# Reading a Strand-and-Helix Interface, One Change at a Time

The target is a pyridoxamine 5'-phosphate oxidase family protein from Gammaproteobacteria, possibly one domain of it.

Target sequence: MNELNDEMKKMLAKQLPVQATSSPNGVPDIGPKRSLRLYDDRTLIYNENTGGQTLKNIKAGSKMAVVIIDREALDGYRFVGTPELFLAGKPFDDALTFAEKMG

Starting binder, 78 residues: MAKIIVRPLPKSIEELVEVFKEEEKTAKTLEELEKQVEEKFERILRASGGKLAKDESEAKAIFKAVFEVLKEKFEERN

A model of the two together, with the target as the first chain:
């Protein structure tokens, strides 16, 4: 997957993203993540507040697929990447600020 | 390939100490460190929606434990 283009950015702002991971033995896990958004032109970020199966799969090394679908336009975008956890520094602080703005 | 970065909620004293490592390294005085850590800890509490601490008493105990570790590191450095 390459750099995010303007149409992907617009669709990401409007539609509810859905994320997929898998366990080491291949059990899929999929769900919506409302906080998934652009961090910069090549980076997405989301706030993992639940700490459930998705987080377990990420810690075990899972890749992540994200899909954004506009059902009425019959259009969508798919992203694949390797998620990276941040407990400190600017991405962590920015995620706190984002959470405060969304209430 | 796009990067995906994930902000988890810190859940242990060790993870909370990691959250504040830049503040510990850059604060000039212990008073400055305590103010910065307390302010961000409260932001983390609010972001956690009750998952980090169930009440104010537990939150205070967690803060005290985390700050004691940070204070020790700060004093060893200075």
């Amino acid at each position: 997957m390459n750099e995010l283009n303007d149409e992907m950015k617009k669709m990401l702002a409007k539609q509810l993203p859905v994320q997929a991971t898998s366990s080491p033995n291949g059990v899929p896990d999929i769900g919506p993540k409302r906080s998934l958004r652009l961090y910069d032109d090549r980076t997405l970020i989301y706030n993992e507040n639940t700490g459930g199966q998705t987080l377990k799969n990420i810690k075990a090394g899972s890749k992540m697929a994200v899909v954004i679908i506009d059902r009425e336009a019959l259009d969508g975008y798919r992203f694949v990447g390797t998620p990276e956890l941040f407990l400190a520094g600017k991405p962590f602080d920015d995620a706190l600020t984002f959470a405060e703005k969304m209430g | 390939m796009a990067k995906i970065i994930v902000r988890p909620l810190p859940k242990s004293i060790e993870e909370l100490v990691e959250v504040f490592k830049e503040e510990e390294k850059t604060a000039k005085t212990l008073e400055e460190l305590e103010k910065q850590v307390e302010e961000k800890f409260e932001r983390i509490l609010r972001a956690s929606g009750g998952k980090l601490a169930k009440d104010e008493s537990e939150a205070k105990a967690i803060f005290k434990a985390v700050f004691e570790v940070l204070k020790e590191k700060f004093e060893e450095r200075n």

Every structure and every effect on binding described here is computed by a model, and none of it is a laboratory finding.

## The binder's first strand

What happens when the small side chain near the start of the binder's first strand grows, A to I at position 2? Predicted affinity rises, and the changed design becomes the template. The alanine does little more than graze the target's N2, R42, V80 and G81. The isoleucine rests firmly against the target's N2, E3, L4, R42 and F79, and the binder's backbone here now pairs with V80 and T82. A likely reason is size: a larger oily side chain can cover nonpolar neighbors such as L4 and F79 that alanine hardly reaches.

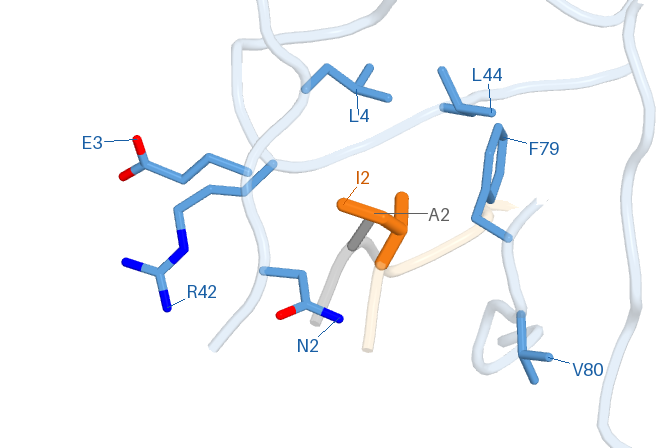
Close-up of the A to I change at position 2, with the old side chain in gray, the new one in orange and the target's N2, E3, L4, R42, L44, F79 and V80 in blue. Here and below, any dashes link polar atoms that lie close in one sampled model; the discussion ignores those that don't recur across predictions.

Further along the same strand sits an arginine. What if it becomes an oily residue, R to M at position 7? Predicted affinity falls sharply, so the template stays as it was. R7 touches the target's N47, F92 and A95 and hydrogen-bonds to N49. M7 keeps the strand's backbone pairing with Y46 and E48, and it even gains contact with I45, F86 and P91, but it loses N47 and the bond to N49. The inference is that the added nonpolar contact does not repay the lost polar one.

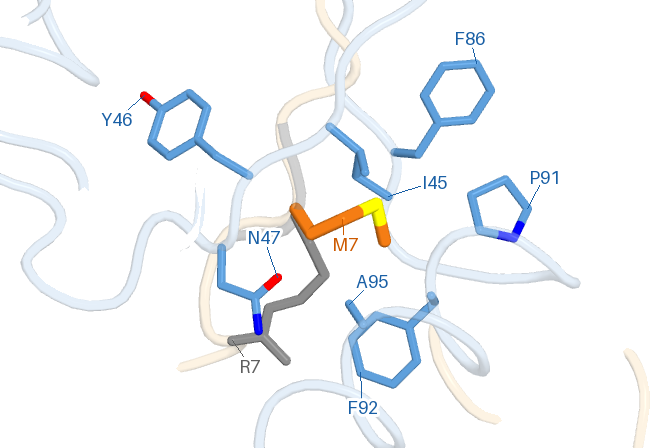
Close-up of the R to M change at position 7, with the target's I45, Y46, N47, F86, P91, F92 and A95.

Back at position 2, would a stiffer residue serve as well, I to P? It is predicted to diminish binding, and the template keeps its isoleucine. P2 still meets the target's F79 and adds G81, but contact with N2, L4 and R42 goes, as does the backbone bond with V80; the one with T82 survives. Proline lacks the backbone N–H that strands commonly use for pairing, which probably contributes. New contacts elsewhere, from the binder's I4 to L44 and from its R46 to E100, do not make up the difference.

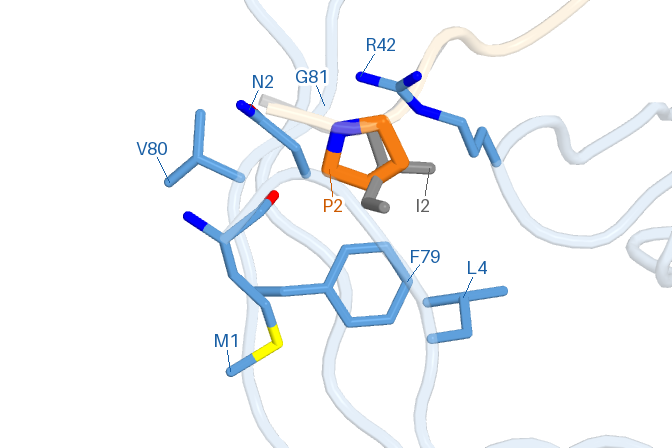
Close-up of the I to P change at position 2, with the target's M1, N2, L4, R42, F79, V80 and G81.

## The loop and the second helix

After the strand comes a loop. What does its proline contribute, if we try P to I at position 10? Predicted affinity drops by a large margin, and the change is not kept. Yet the residue's own contact looks alike before and after: both side chains touch the target's F92. Nearby, the binder's P8 loses L85 and K40 loses L96, while K11 gains a hydrogen bond to the backbone of G51. These small shifts do not really explain so large a fall.

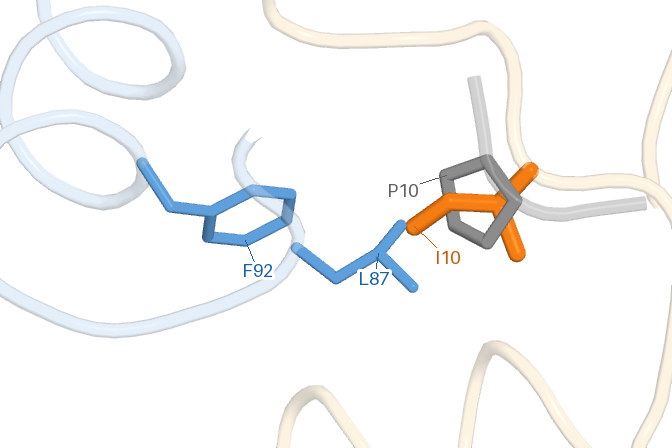
Close-up of the P to I change at position 10, with the target's L87 and F92.

Now the second helix, where a lysine faces the target. How much rides on its side chain, if K becomes A at position 40? Enough that the computed affinity falls, and the lysine stays in the template. K40 forms a salt bridge with the target's D93 and lies against L96; A40 has no steady contact at all. The binder's R43 takes up D93 instead, and R46 pairs with E100, but the prediction still worsens. Losing a positive charge opposite D93 is the plausible cause.

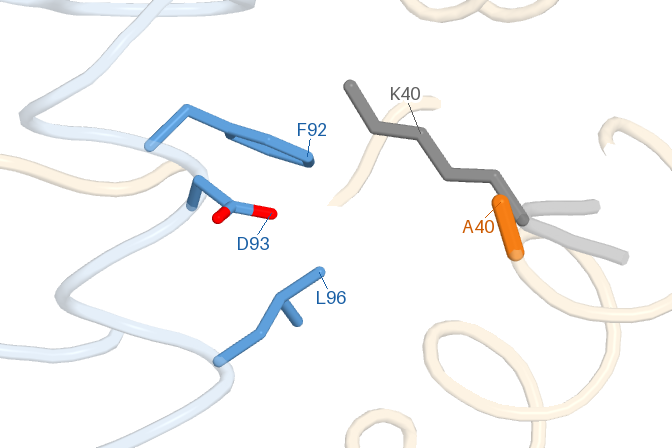
Close-up of the K to A change at position 40, with the target's F92, D93 and L96.

## Mid-strand and the first helix

What if two places change together, I to P at position 5 in the middle of the strand and E to L at position 18 on the first helix? The pair is predicted to diminish binding greatly, and neither change is carried forward. I5 nestles among the target's Y39, T43, I45, F86 and P91 and pairs through its backbone with L44 and Y46. P5 loses Y39, P91 and the bond with L44. At position 18, the glutamate rests on L87, while the leucine makes only light contact with L87 and A88. Proline's poor fit to a paired strand may matter here, but the trial cannot divide the blame.

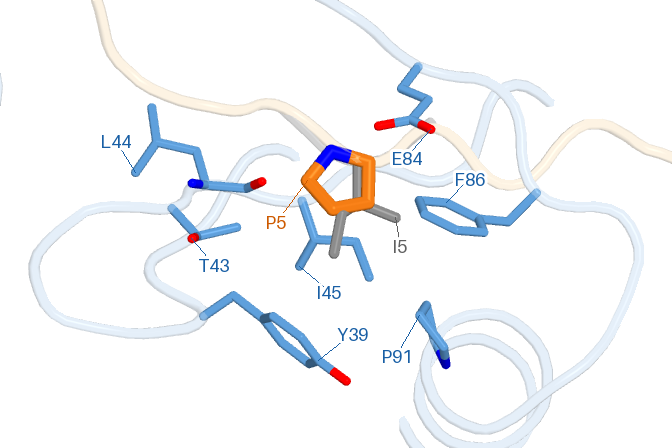
Close-up of the I to P change at position 5, with the target's Y39, T43, L44, I45, E84, F86 and P91.

One turn along from position 18, should the first helix show the target an oily residue or a small polar one, V to S at position 19? Predicted affinity rises with serine, and this design is the new template. V19 only touches the target's F92. S19 still touches it and adds a side-chain hydrogen bond to the backbone of L87, a polar contact valine cannot make and a reasonable source of the gain. On the second helix, R46 also gains a salt bridge with E100, and the backbone of A47 bonds to N49.

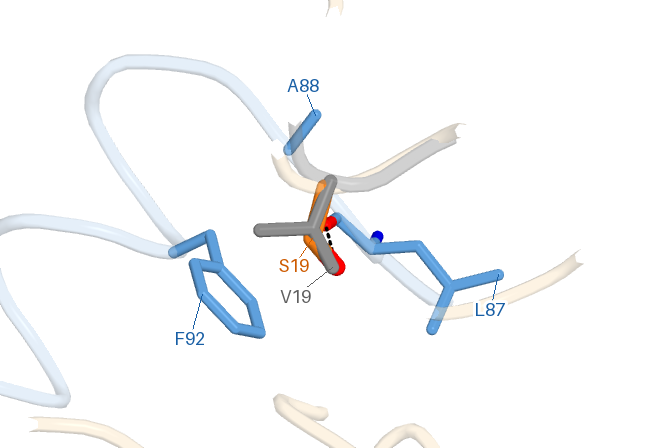
Close-up of the V to S change at position 19, with the target's L87, A88 and F92.

## The strand's end and its neighbors

Two changes come together again: P to Q at position 8, near the strand's end, and K to F at position 51, in a loop after the second helix. How do they fare as a pair? They are predicted to boost binding, and both enter the template. Q8 keeps the target's L55 and L87, gives up L85, and gains a backbone hydrogen bond with F86. F51 stays on N49 and adds T50. Replacing proline frees the backbone for pairing, which may help, but the credit belongs to the pair. Some contacts are lost too, including S19 with F92.

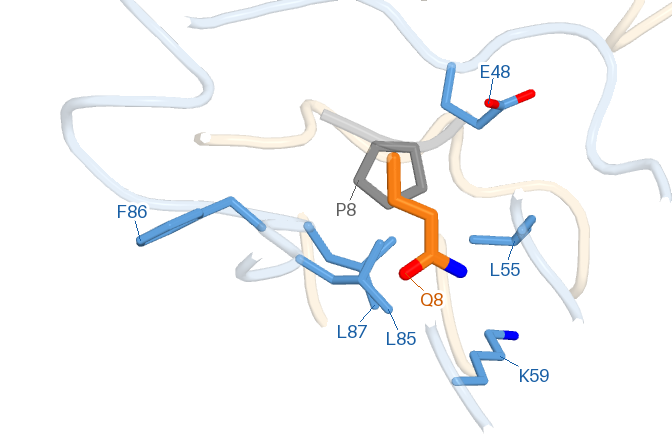
Close-up of the P to Q change at position 8, with the target's E48, L55, K59, L85, F86 and L87.

With that new template, does the serine on the first helix still matter? Put the valine back, S to V at position 19, and predicted affinity falls; serine stays. V19 recovers contact with the target's F92 but cannot replace the hydrogen bond to the backbone of L87. Bonds elsewhere go as well, from I2 to V80, L9 to E48 and K11 to N49. The two trials at this position agree, which supports the idea that the polar contact is worth more than the oily one.

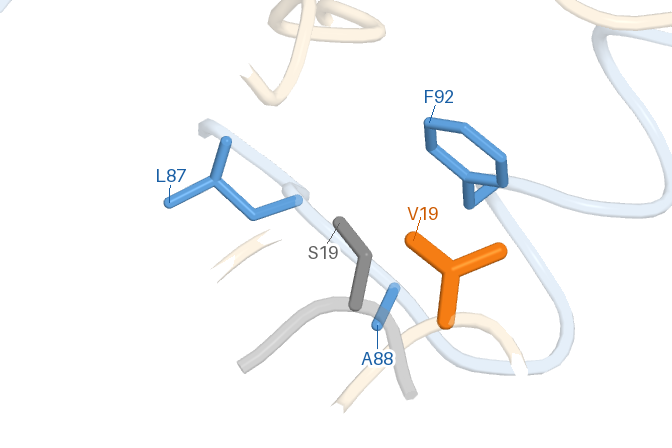
Close-up of the S to V change at position 19, with the target's L87, A88 and F92.

And its neighbor: does the helix need a charge at position 18, if E becomes T? Predicted affinity hardly moves, and the template keeps its glutamate. Both side chains rest against the target's L87, and neither forms a salt bridge. The charge therefore seems to matter little here, which fits the near-even result.

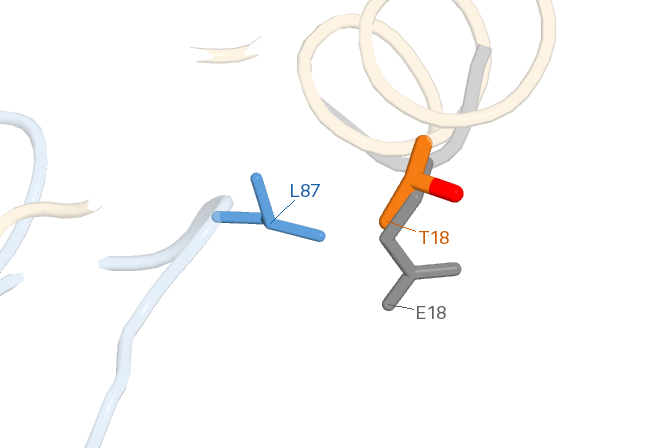
Close-up of the E to T change at position 18, with the target's L87.

## Around the target's N49

Where the strand runs into the loop, can a polar ring stand in for an oily chain, L to H at position 9? Computed affinity falls steeply, and the leucine remains. The residue's own contacts look the same: backbone pairing with the target's E48 and a side chain against N49. The losses lie around it, where P10 leaves L87, I44 leaves L96, and K11 no longer bonds to the backbone of N49. Why the change should cause this, the contacts do not say.

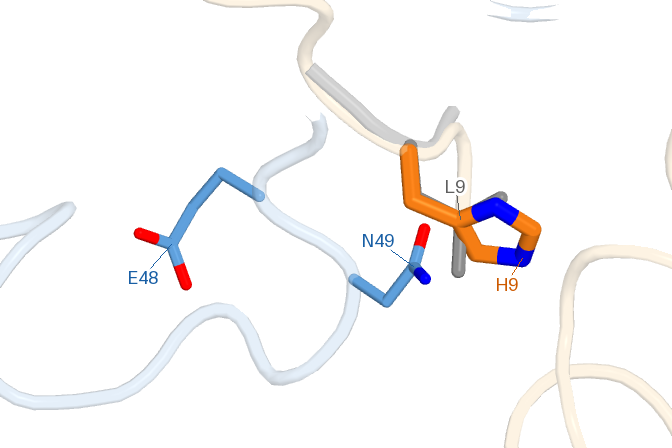
Close-up of the L to H change at position 9, with the target's E48 and N49.

Could a polar but uncharged side chain replace the strand's arginine, R to Q at position 7, with F to K at position 51 alongside? The pair is predicted to diminish binding, and the template is unchanged. Q7 holds the backbone pairing and the contacts with the target's N47, F92 and A95. It hydrogen-bonds to N47 and to the backbone of F92, but loses R7's bond to N49. K51 bonds to the backbone of N49, while F51's contact with T50 goes. Farther off, I2 loses its backbone bonds with V80 and T82. Glutamine's shorter, uncharged side chain may be a poorer substitute, though the trial cannot separate it from K51.

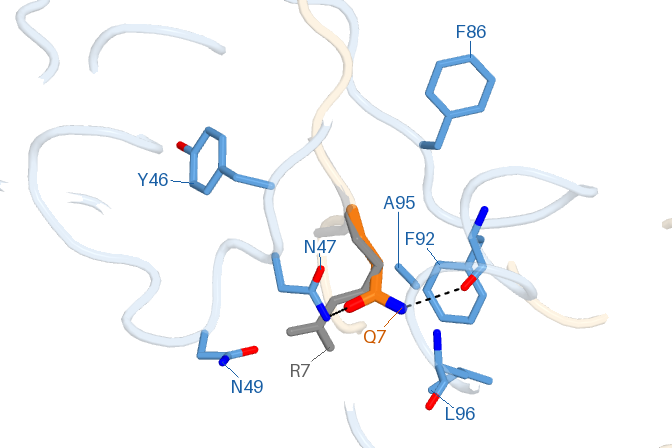
Close-up of the R to Q change at position 7, with the target's Y46, N47, N49, F86, F92, A95 and L96.

## The strand's oily face, and back to its arginine

What does a polar side chain do among oily neighbors, I to Q at position 4, joined by S to T at position 48 on the second helix? Together they bring a large predicted loss, and neither is kept. Q4 gains side-chain hydrogen bonds to the backbone of the target's M64 and G81, but loses Y46 and the backbone bond with T82. T48 loses the backbone bond that S48 makes to N49. Glutamine may be too polar for this spot, yet the threonine could share the blame.

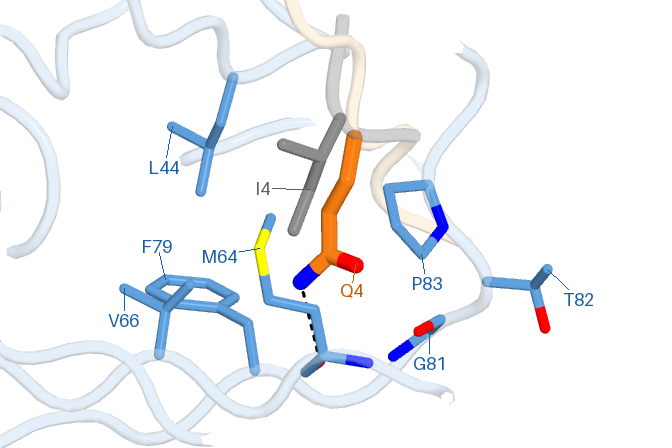
Close-up of the I to Q change at position 4, with the target's L44, M64, V66, F79, G81, T82 and P83.

What if position 4 stays oily and merely shrinks, I to V? Predicted affinity is practically level, and the isoleucine stays. Valine keeps every contact: the target's Y46, M64 and G81, plus backbone pairing with T82 and E84. The two residues are so alike in character that a near tie is unsurprising.

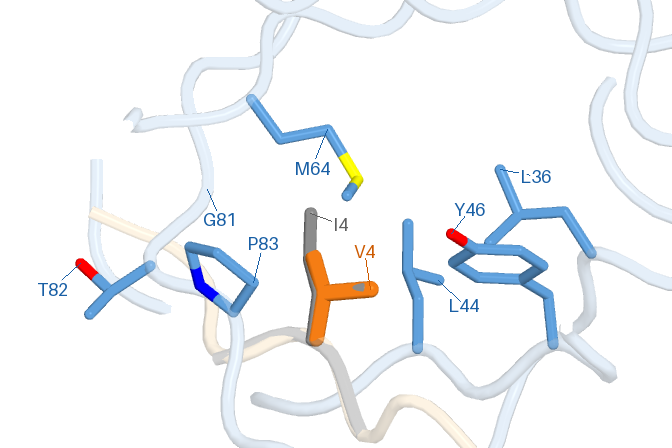
Close-up of the I to V change at position 4, with the target's L36, L44, Y46, M64, G81, T82 and P83.

Position 9 again: would an oily ring suit it, L to F? This too is predicted to diminish binding by a wide margin, and the leucine holds its place. F9 keeps the backbone pairing with the target's E48 but loses N49. The backbone bonds from A47 and S48 to N49 vanish as well, and F51 leaves T50. Phenylalanine's bulk may disturb this crowded corner.

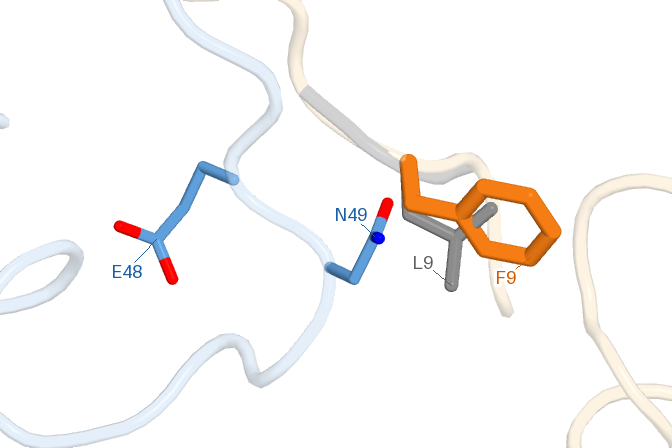
Close-up of the L to F change at position 9, with the target's E48 and N49.

Finally for the arginine, can an aromatic side chain do its work, R to F at position 7? Predicted affinity falls heavily, and the arginine stays. F7 gains the target's I45 and L96 and keeps F92, A95 and the backbone pairing, but loses N47 and the bond to N49. Beside it, Q8 loses L55, L87 and its backbone bond with F86. As with methionine, oily contact seems unable to replace the polar reach of arginine.

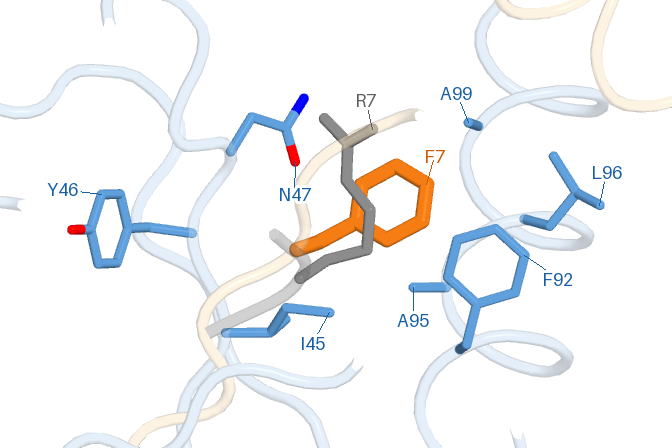
Close-up of the R to F change at position 7, with the target's I45, Y46, N47, F92, A95, L96 and A99.

The best design overall is thus the template set by the paired changes at positions 8 and 51. It carries I2, Q8, S19 and F51, and its predicted affinity is far above that of the starting binder.

Final binder: MIKIIVRQLPKSIEELVESFKEEEKTAKTLEELEKQVEEKFERILRASGGFLAKDESEAKAIFKAVFEVLKEKFEERN

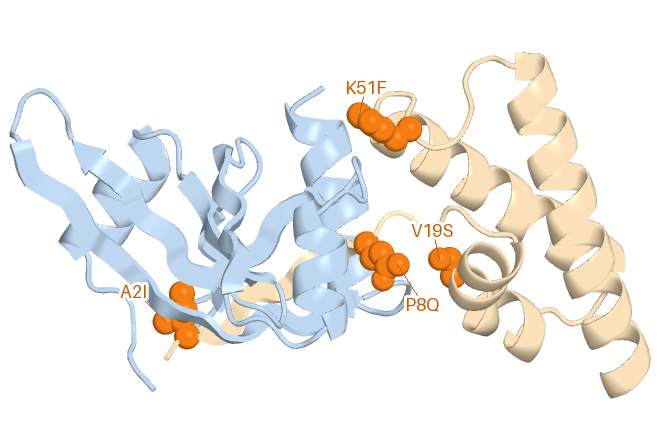
The whole final complex, with the target in pale blue, the binder in pale orange and the side chains that differ from the start as orange spheres.

## What this target wants from a binder

The predictions favor a binder strand that pairs cleanly with the target and shows it oily side chains at positions 2 and 4. Isoleucine at 2 does better than alanine or proline; at 4, isoleucine and valine are nearly equal, while glutamine fares badly in company with a second change. Proline is best avoided at position 2, and probably at 5, though there it was tried only as part of a pair.

Position 7 favors arginine, which reaches the target's N49 while touching F92 and A95. Methionine and phenylalanine each cost a great deal, and glutamine also loses ground, with a second change beside it. More oily contact is not automatically better.

On the helices, a small polar serine at 19, bonded to the backbone of L87, is preferred over valine in two different templates. A positive lysine at 40 suits the target's D93. Position 18 tolerates either glutamate or threonine.

In the loop, leucine at 9 and proline at 10 are best left alone: histidine or phenylalanine at 9, and isoleucine at 10, are all predicted to be costly, for reasons the contacts only partly show. Glutamine at 8 and phenylalanine at 51 are favored as a pair, and their separate shares remain unknown.